Fitting a nanobody to a Micrococcaceae tail terminator

How does a binder cover an oily surface without stranding the polar groups within it? This site on the tail terminator from Micrococcaceae mixes aromatic rings and proline with amide and acidic side chains, spread across helices and loops. Burying a ring is generally favorable, but a polar group that loses its water needs a new partner.

Target sequence: MAEIILFQDPTQRAMAYLGNWVPFYAGPFLDVPADWAWDQLLVTVVDTGGRGERDVVLDDVRLTVEVSHPNAPRASEVARRLHGLVRAWPEHESGVIFLRTLQRPTFTPDDATRTPAYTFTVELSFRATAAEITAI

Starting nanobody: QVQLQESGGGLVQAGGSLRLSCAASGSSSTFNLMGWYRQAPGKQRELVAHSNIYGITKYADSVKGRFTISRDNAKNTVYLQMNSLKPEDTAVYYCNALLVDNGGRPSMYWGQGTQVTVSS

The two are predicted to dock like this:
Amino acid sequence: MAEIILFQDPTQRAMAYLGNWVPFYAGPFLDVPADWAWDQLLVTVVDTGGRGERDVVLDDVRLTVEVSHPNAPRASEVARRLHGLVRAWPEHESGVIFLRTLQRPTFTPDDATRTPAYTFTVELSFRATAAEITAI
Amino acid sequence: QVQLQESGGGLVQAGGSLRLSCAASGSSSTFNLMGWYRQAPGKQRELVAHSNIYGITKYADSVKGRFTISRDNAKNTVYLQMNSLKPEDTAVYYCNALLVDNGGRPSMYWGQGTQVTVSS
């Protein structure tokens, strides 16, 4: 069977993983539900690069996670917990390797709204999957 | 088109038990989180319990040891076993579910609520 090495979109995979832990997960989407006001937690994940393909089947990826909330201690607590859960990702799913923390959760409020936010950056390695060669 | 349907609420005497169920329809995907929130009159809605796809659970401190959440992923159904009920457990209980689609977009769903009343 003819197959290709397929690297999954790291942002999509990260949003699915974090969604297993956070009651409100609003990723890069801005359509916040009307009843969200009782927690107002937003989590954004961005693929910010990385070294890329390694050893044919590995993809070294830099992910940046931002947690914002009107209450700064709440944003800090969630960011620290999510950082720990990202470090534990390999314990829950195969094909993920945690490489290092590039930036621990650090205060990064939104300039325009002054909303408190904490941001952390990690480097991970994701194992590719085999996919059948098909027309696009 | 995802719909959550709660059942199992009602009136019960203090010390009694109830089992809530919530079935999700309109999705063949397994939900990332499923759980229960409650809202008493004049109070804000609060988390009671939730369970993620790995079976890891979280409970509000006020219900630990008395309530047990479980889910049947094949049926997209979550259950809440409520034992040793107290009058302060009186509230409308809402089923809640989070689904992250293949594009990474989270969607959050709520049931209509089911009344639980615990009499002295």
């Amino acid at each position: 069977m003819a197959e290709i090495i397929l690297f999954q979109d790291p942002t999509q995979r990260a949003m699915a993983y974090l969604g297993n832990w956070v009651p409100f997960y609003a990723g890069p989407f801005l359509d916040v539900p009307a009843d969200w006001a009782w927690d107002q937690l937003l989590v954004t994940v961005v693929d910010t690069g990385g070294r890329g393909e390694r050893d044919v089947v590995l993809d070294d990826v830099r992910l940046t996670v931002e947690v914002s909330h009107p209450n700064a201690p709440r944003a800090s607590e969630v960011a620290r917990r999510l950082h720990g859960l990202v470090r534990a990702w390999p314990e829950h799913e195969s094909g993920v390797i945690f490489l290092r923390t590039l930036q621990r959760p650090t205060f990064t409020p939104d300039d325009a709204t002054r909303t408190p936010a904490y941001t952390f950056t990690v480097e991970l390695s994701f194992r590719a999957t085999a996919a059948e060669i098909t027309a696009i | 088109q995802v719909q959550l349907q709660e059942s199992g609420g009602g009136l019960v005497q203090a010390g009694g038990s109830l089992r809530l169920s919530c079935a999700a329809s309109g999705s063949s995907s397994t939900f990332n989180l499923m759980g229960w929130y409650r809202q008493a009159p004049g109070k804000q809605r609060e988390l009671v319990a939730h369970s993620n796809i790995y079976g890891i659970t979280k409970y509000a401190d006020s219900v630990k040891g008395r309530f047990t959440i479980s889910r049947d992923n094949a049926k997209n159904t979550v259950y809440l076993q409520m034992n040793s009920l107290k009058p302060e457990d009186t509230a409308v209980y809402y089923c809640n579910a989070l689904l992250v689609d293949n594009g990474g977009r989270p969607s959050m769903y709520w049931g209509q609520g089911t009344q639980v009343t615990v009499s002295s």

Every structure here is a prediction, and every change in binding is computed from it rather than measured. Numbering is sequential along each chain, not by an antibody scheme. All mutations are in the binder, and each mutant is compared with the reference, the best design so far.

When N52R is introduced into the starting design, predicted binding declines sharply. In CDR2, N52 rests against target N20 and hydrogen-bonds to its backbone. With arginine, the binder cannot be placed reliably, so we can only infer that the long, charged side chain fails to replace a compact amide.

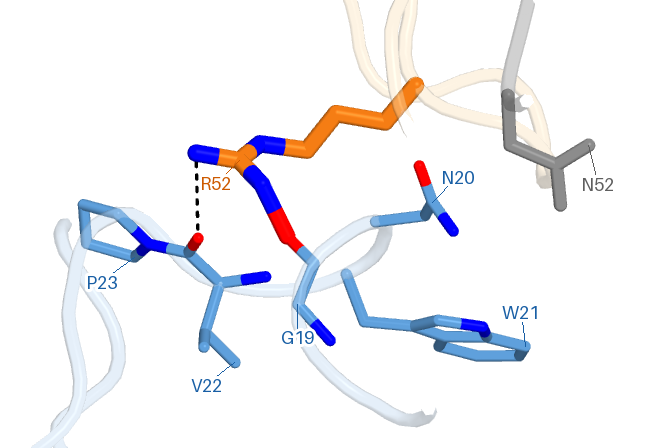
N52R, with the old side chain in gray, the new one in orange and target residues G19 to P23 in blue. Only one of the repeated predictions is pictured each time, with dashes for its possible hydrogen bonds; the text goes by what most predictions agree on, which may be fewer bonds.

The Y54I mutant shows much poorer predicted binding. Y54, also in CDR2, lies against target Y17, N20, W21, H92 and E93, and hydrogen-bonds to N20 and E93. Isoleucine has neither a broad ring nor a hydroxyl, which may be why no dependable complex emerges.

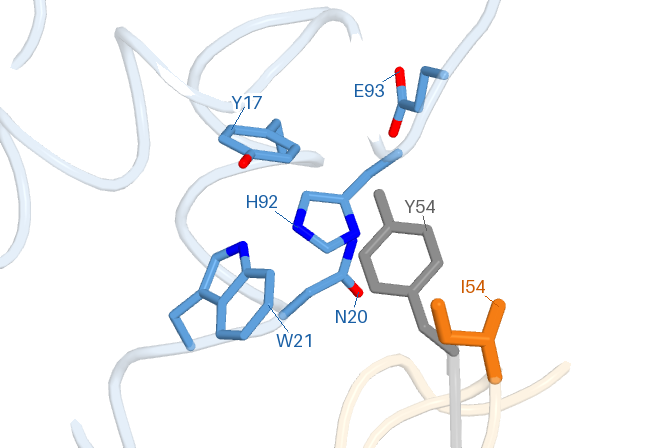
Y54I laid onto the earlier pose, with target Y17, N20, W21, H92 and E93.

The N32L mutant is expected to bind far more weakly than the reference. In CDR1, N32 touches target G19 and N20, and hydrogen-bonds to N20 and the backbone of A16. The mutant's pose is uncertain, but leucine is close to asparagine in size, suggesting that the missing polar group matters.

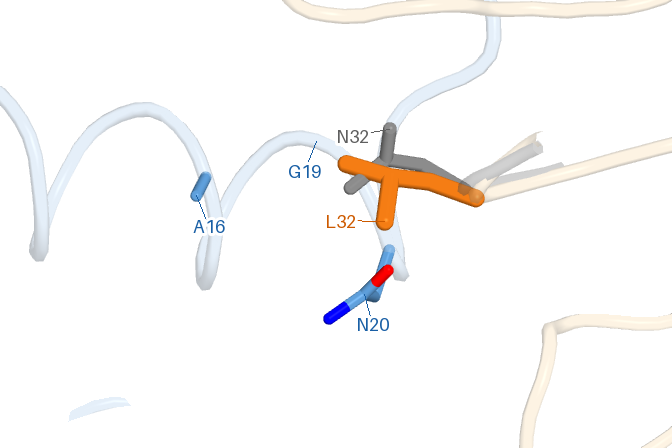
N32L laid onto the earlier pose, with target A16, G19 and N20.

If we introduce I56T, the model gives tighter binding. This CDR2 residue leans on target W21 both before and after, so the contacts do not explain the gain. Perhaps the smaller, more polar threonine is more comfortable where the interface meets water. I56T is carried forward into the new reference.

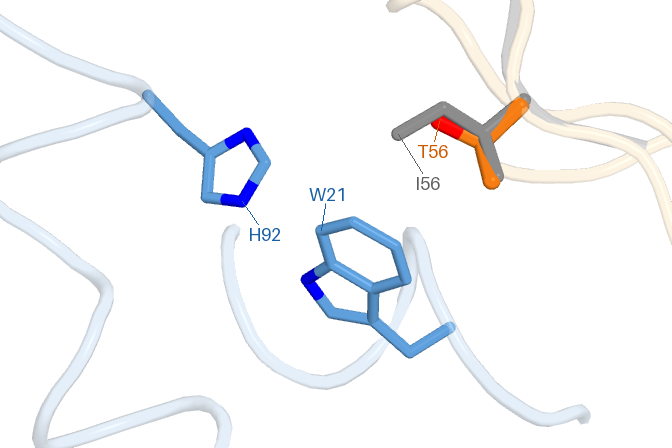
I56T beside target W21 and H92.

With N32D on the binder, predicted affinity falls far below the reference, and no convincing pose is found. Aspartate keeps the shape of asparagine, but its side chain is negative and cannot donate a hydrogen bond. The target's A16 backbone and N20 probably need the neutral amide as their partner.

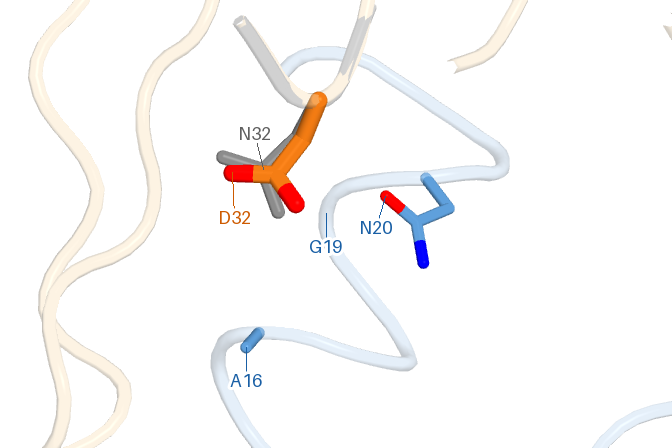
N32D laid onto the earlier pose, with target A16, G19 and N20.

Adding G104M is predicted to make binding weaker. In CDR3, G104 only brushes target Q12, M15 and F29, and methionine retains just a faint touch on Q12. Neighboring binder R105 gains contact with target A26, including a hydrogen bond to its backbone, yet this does not compensate. A side chain here may disturb a loop shape that glycine allows.

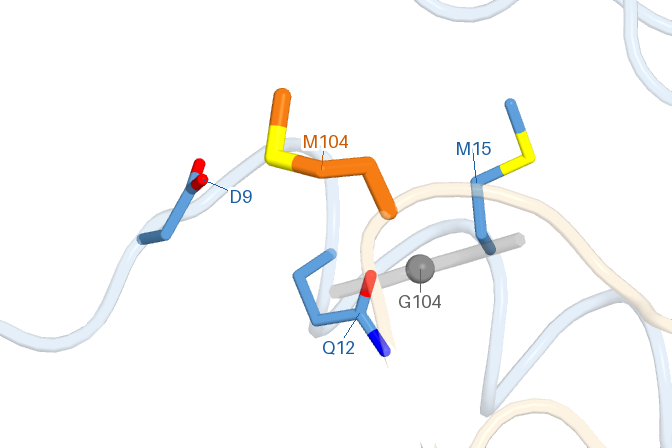
G104M near target D9, Q12 and M15.

When N52K enters the reference, computed binding drops steeply. As with arginine, a long cation replaces the amide that bonds to the backbone of target N20, and the complex becomes uncertain. Length, charge or both could be responsible.

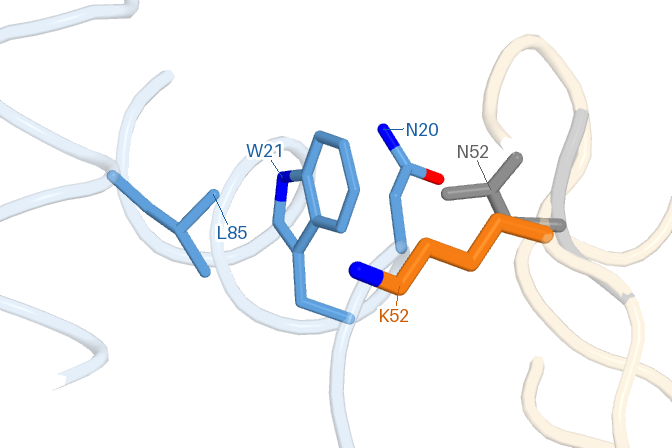
N52K laid onto the earlier pose, with target N20, W21 and L85.

The R105K mutant shows essentially unchanged binding in the model. In the reference, this CDR3 arginine lies on target F29 and forms a salt bridge with D31, whereas lysine makes no lasting contact. Those interactions apparently contribute little, as often happens when water competes for charged groups. The reference keeps arginine.

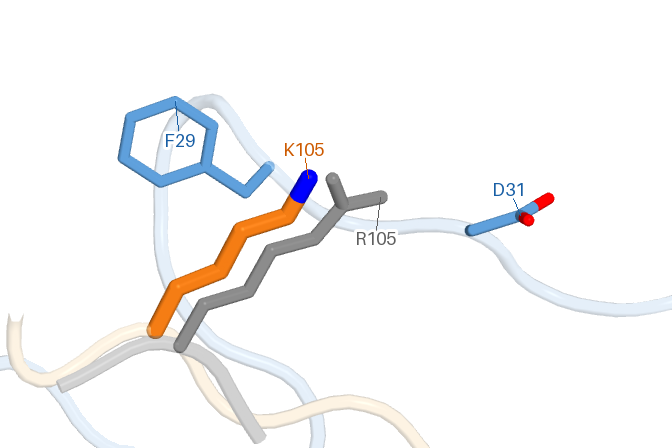
R105K with target F29 and D31.

The G104R mutant is expected to bind much less well than the reference. Like methionine, arginine only grazes target Q12, giving up glycine's light touches on M15 and F29. Over in CDR2, binder Y54 also loses target Y17, hinting that this CDR3 mutation shifts how the whole nanobody sits.

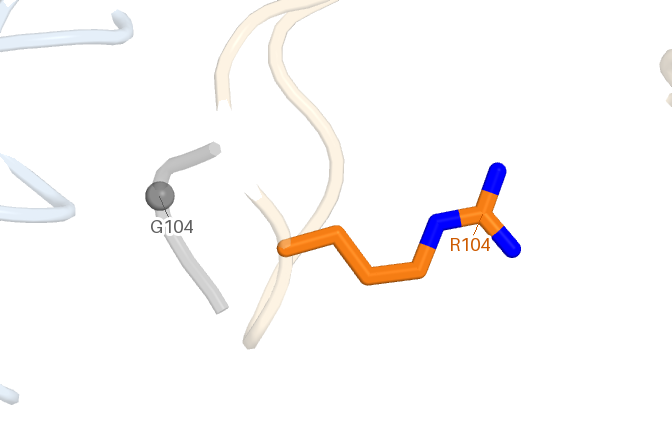
G104R, with the old binder laid onto the new pose and no target residue near enough to draw.

If we introduce Y54F, we see looser modelled binding. The ring still meets target Y17, N20, W21 and H92, but the hydrogen bond to N20 and all contact with E93 vanish. Binder P106 also loses target F24 and A26, and binder M108 loses Y25. The penalty is smaller than for isoleucine, suggesting that ring and hydroxyl each contribute.

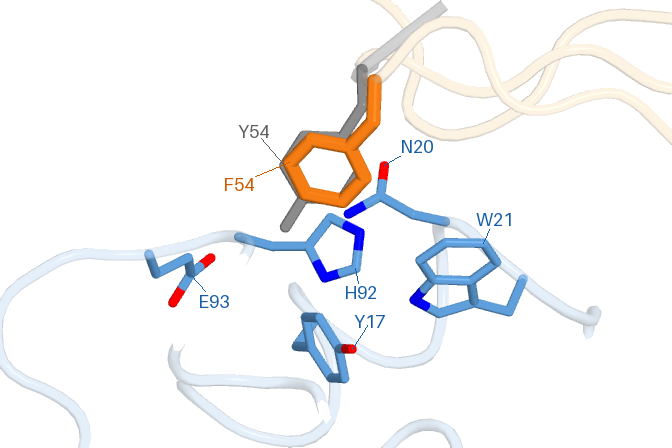
Y54F among target Y17, N20, W21, H92 and E93.

With I53V on the binder, predicted affinity roughly matches the reference. Either branched side chain at this CDR2 position rests on target N20, so isoleucine's extra carbon seems dispensable. With nothing gained, I53 stays.

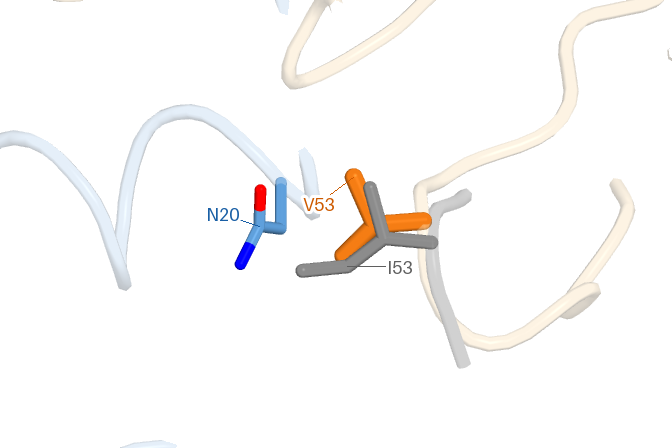
I53V next to target N20.

Adding Y54N is predicted to make binding far weaker, and leaves no trustworthy pose. Asparagine can form hydrogen bonds, but it is probably too short to link target N20 and E93 as tyrosine does. Like isoleucine, it also offers no ring to target Y17, W21 and H92.

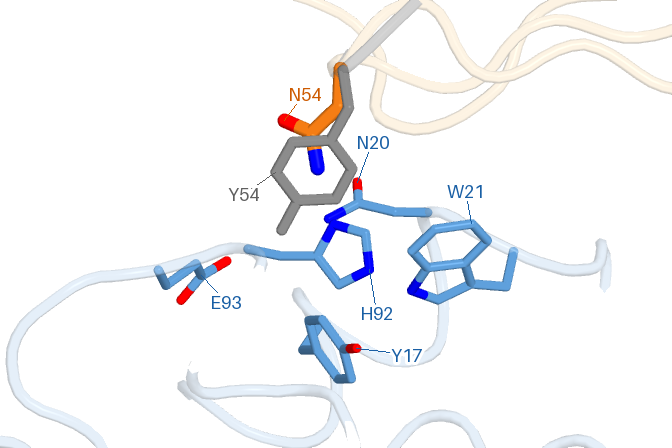
Y54N laid onto the earlier pose, with target Y17, N20, W21, H92 and E93.

When L33T is introduced, predicted binding declines greatly. Leucine in CDR1 covers target V22 and P23, while threonine reaches only N20. Binder H50 picks up contact with P23, but binder P106 and M108 lose target F24 and Y25, respectively. Threonine is presumably too short and polar for this greasy patch.

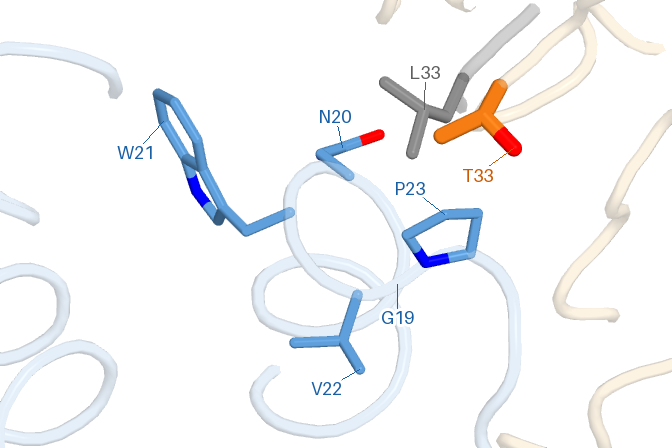
L33T beside target residues G19 to P23.

The P106M mutant shows poorer computed binding. In the reference, this CDR3 proline meets target M15, F24 and A26. Methionine meets F24 and Y25 instead, and binder framework residue R45 loses target W38. Proline's compact ring may both fit the surface and hold the loop in shape.

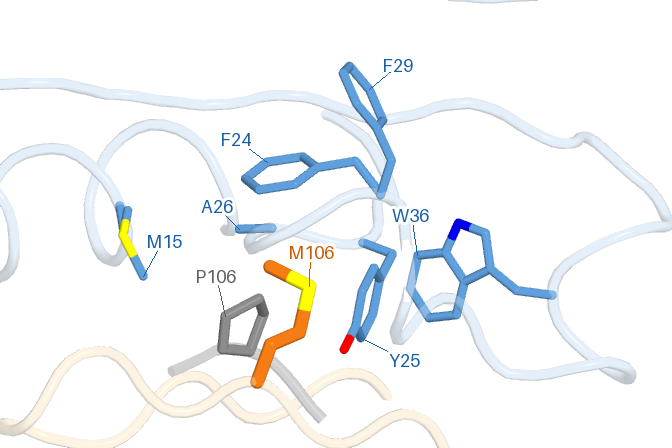
P106M with target M15, F24, Y25, A26, F29 and W36.

The N32Y mutant is expected to show far weaker binding than the reference. Its placement is too doubtful to read new contacts from. A bulky ring is unlikely to reproduce the amide's close hydrogen bonds to target A16 and N20, a reading consistent with the leucine and aspartate results.

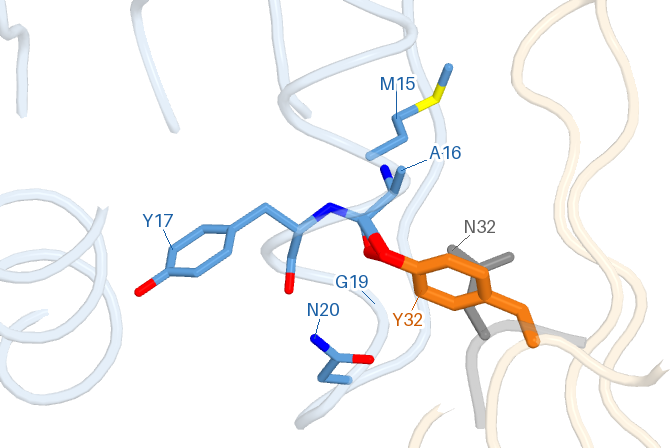
N32Y near target M15, A16, Y17, G19 and N20.

If we introduce L98F, the prediction is tighter binding. Leucine at this CDR3 position touches only target G19, whereas phenylalanine also reaches P23, F24 and W36. The larger ring plausibly fills hydrophobic space that leucine leaves open. Other binder residues adjust: L33 gains target N20, M108 trades target F24 and Y25 for W36, and P106 loses target M15. L98F joins I56T in the reference.

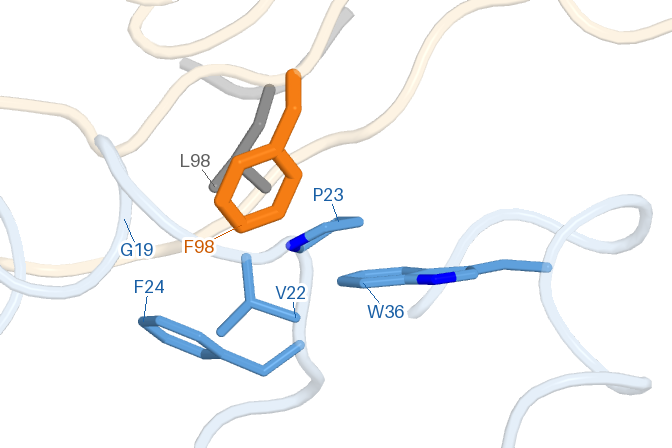
L98F among target G19, V22, P23, F24 and W36.

With L33F on the binder, predicted affinity decreases relative to this new reference. Phenylalanine keeps leucine's contacts with target N20, V22 and P23 and adds W21, while binder H50 gains P23. However, packing is lost between binder N32 and target N20, binder Y54 and target Y17, and binder M108 and target P23. The added bulk seems to come at its neighbors' expense.

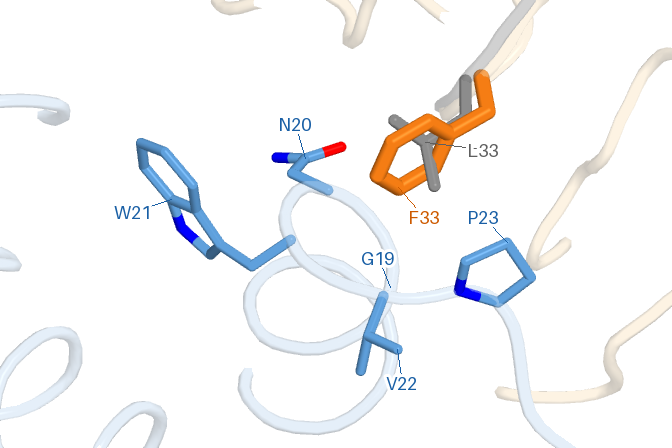
L33F beside target residues G19 to P23.

Adding P106R is predicted to make binding much weaker. Proline now rests on target Y25, A26 and F29, while arginine touches F24 and A26. As with methionine, the loop loses proline's constraint, and placing a charge against a largely nonpolar surface may add to the cost.

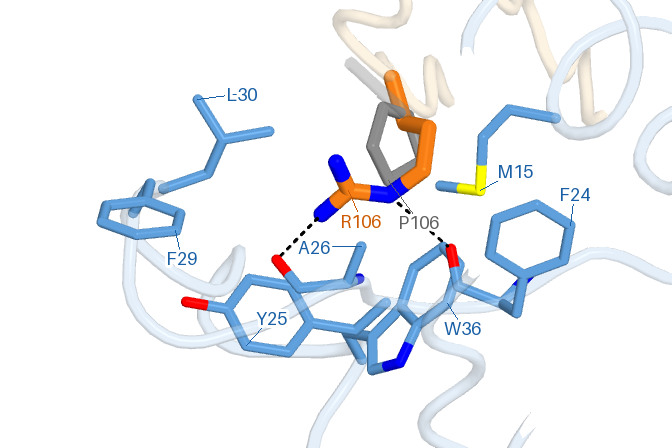
P106R with nearby target residues, including F24, Y25, A26 and F29.

The best design overall carries I56T and L98F. Its interface is modelled with confidence, and its predicted binding is far better than that of the starting nanobody.

Final sequence: QVQLQESGGGLVQAGGSLRLSCAASGSSSTFNLMGWYRQAPGKQRELVAHSNIYGTTKYADSVKGRFTISRDNAKNTVYLQMNSLKPEDTAVYYCNAFLVDNGGRPSMYWGQGTQVTVSS

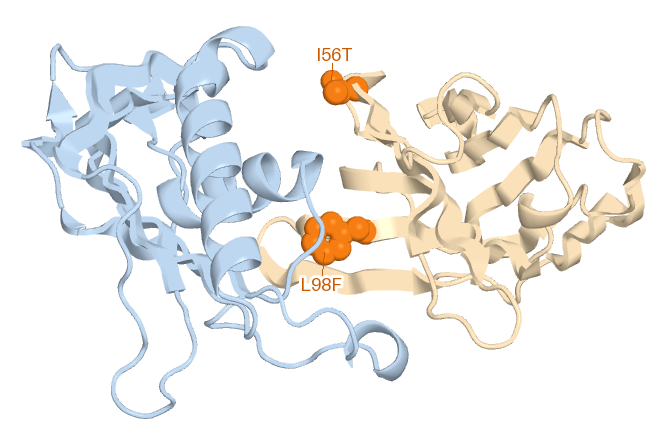
The final complex, with the target in pale blue, the binder in pale orange and the side chains of T56 and F98 as orange spheres.

The predictions favor a binder that surrounds target N20 with well-matched polar groups. That means neutral amides at binder positions 32 and 52, and tyrosine at 54, whose ring meets the target's aromatic residues while its hydroxyl supplies hydrogen bonding. Around this center they favor nonpolar side chains of the appropriate size: leucine at 33 over target V22 and P23, and phenylalanine at 98 against target P23, F24 and W36. Threonine is preferred to isoleucine at 56, and CDR3 does best with glycine at 104 and proline at 106.

Binder positions 53 and 105 tolerate the conservative changes tried. The predictions argue against replacing the amides at 32 and 52, removing the ring or hydroxyl at 54, making 33 either small and polar or bulkier, and putting long side chains, especially charged ones, at 104 or 106.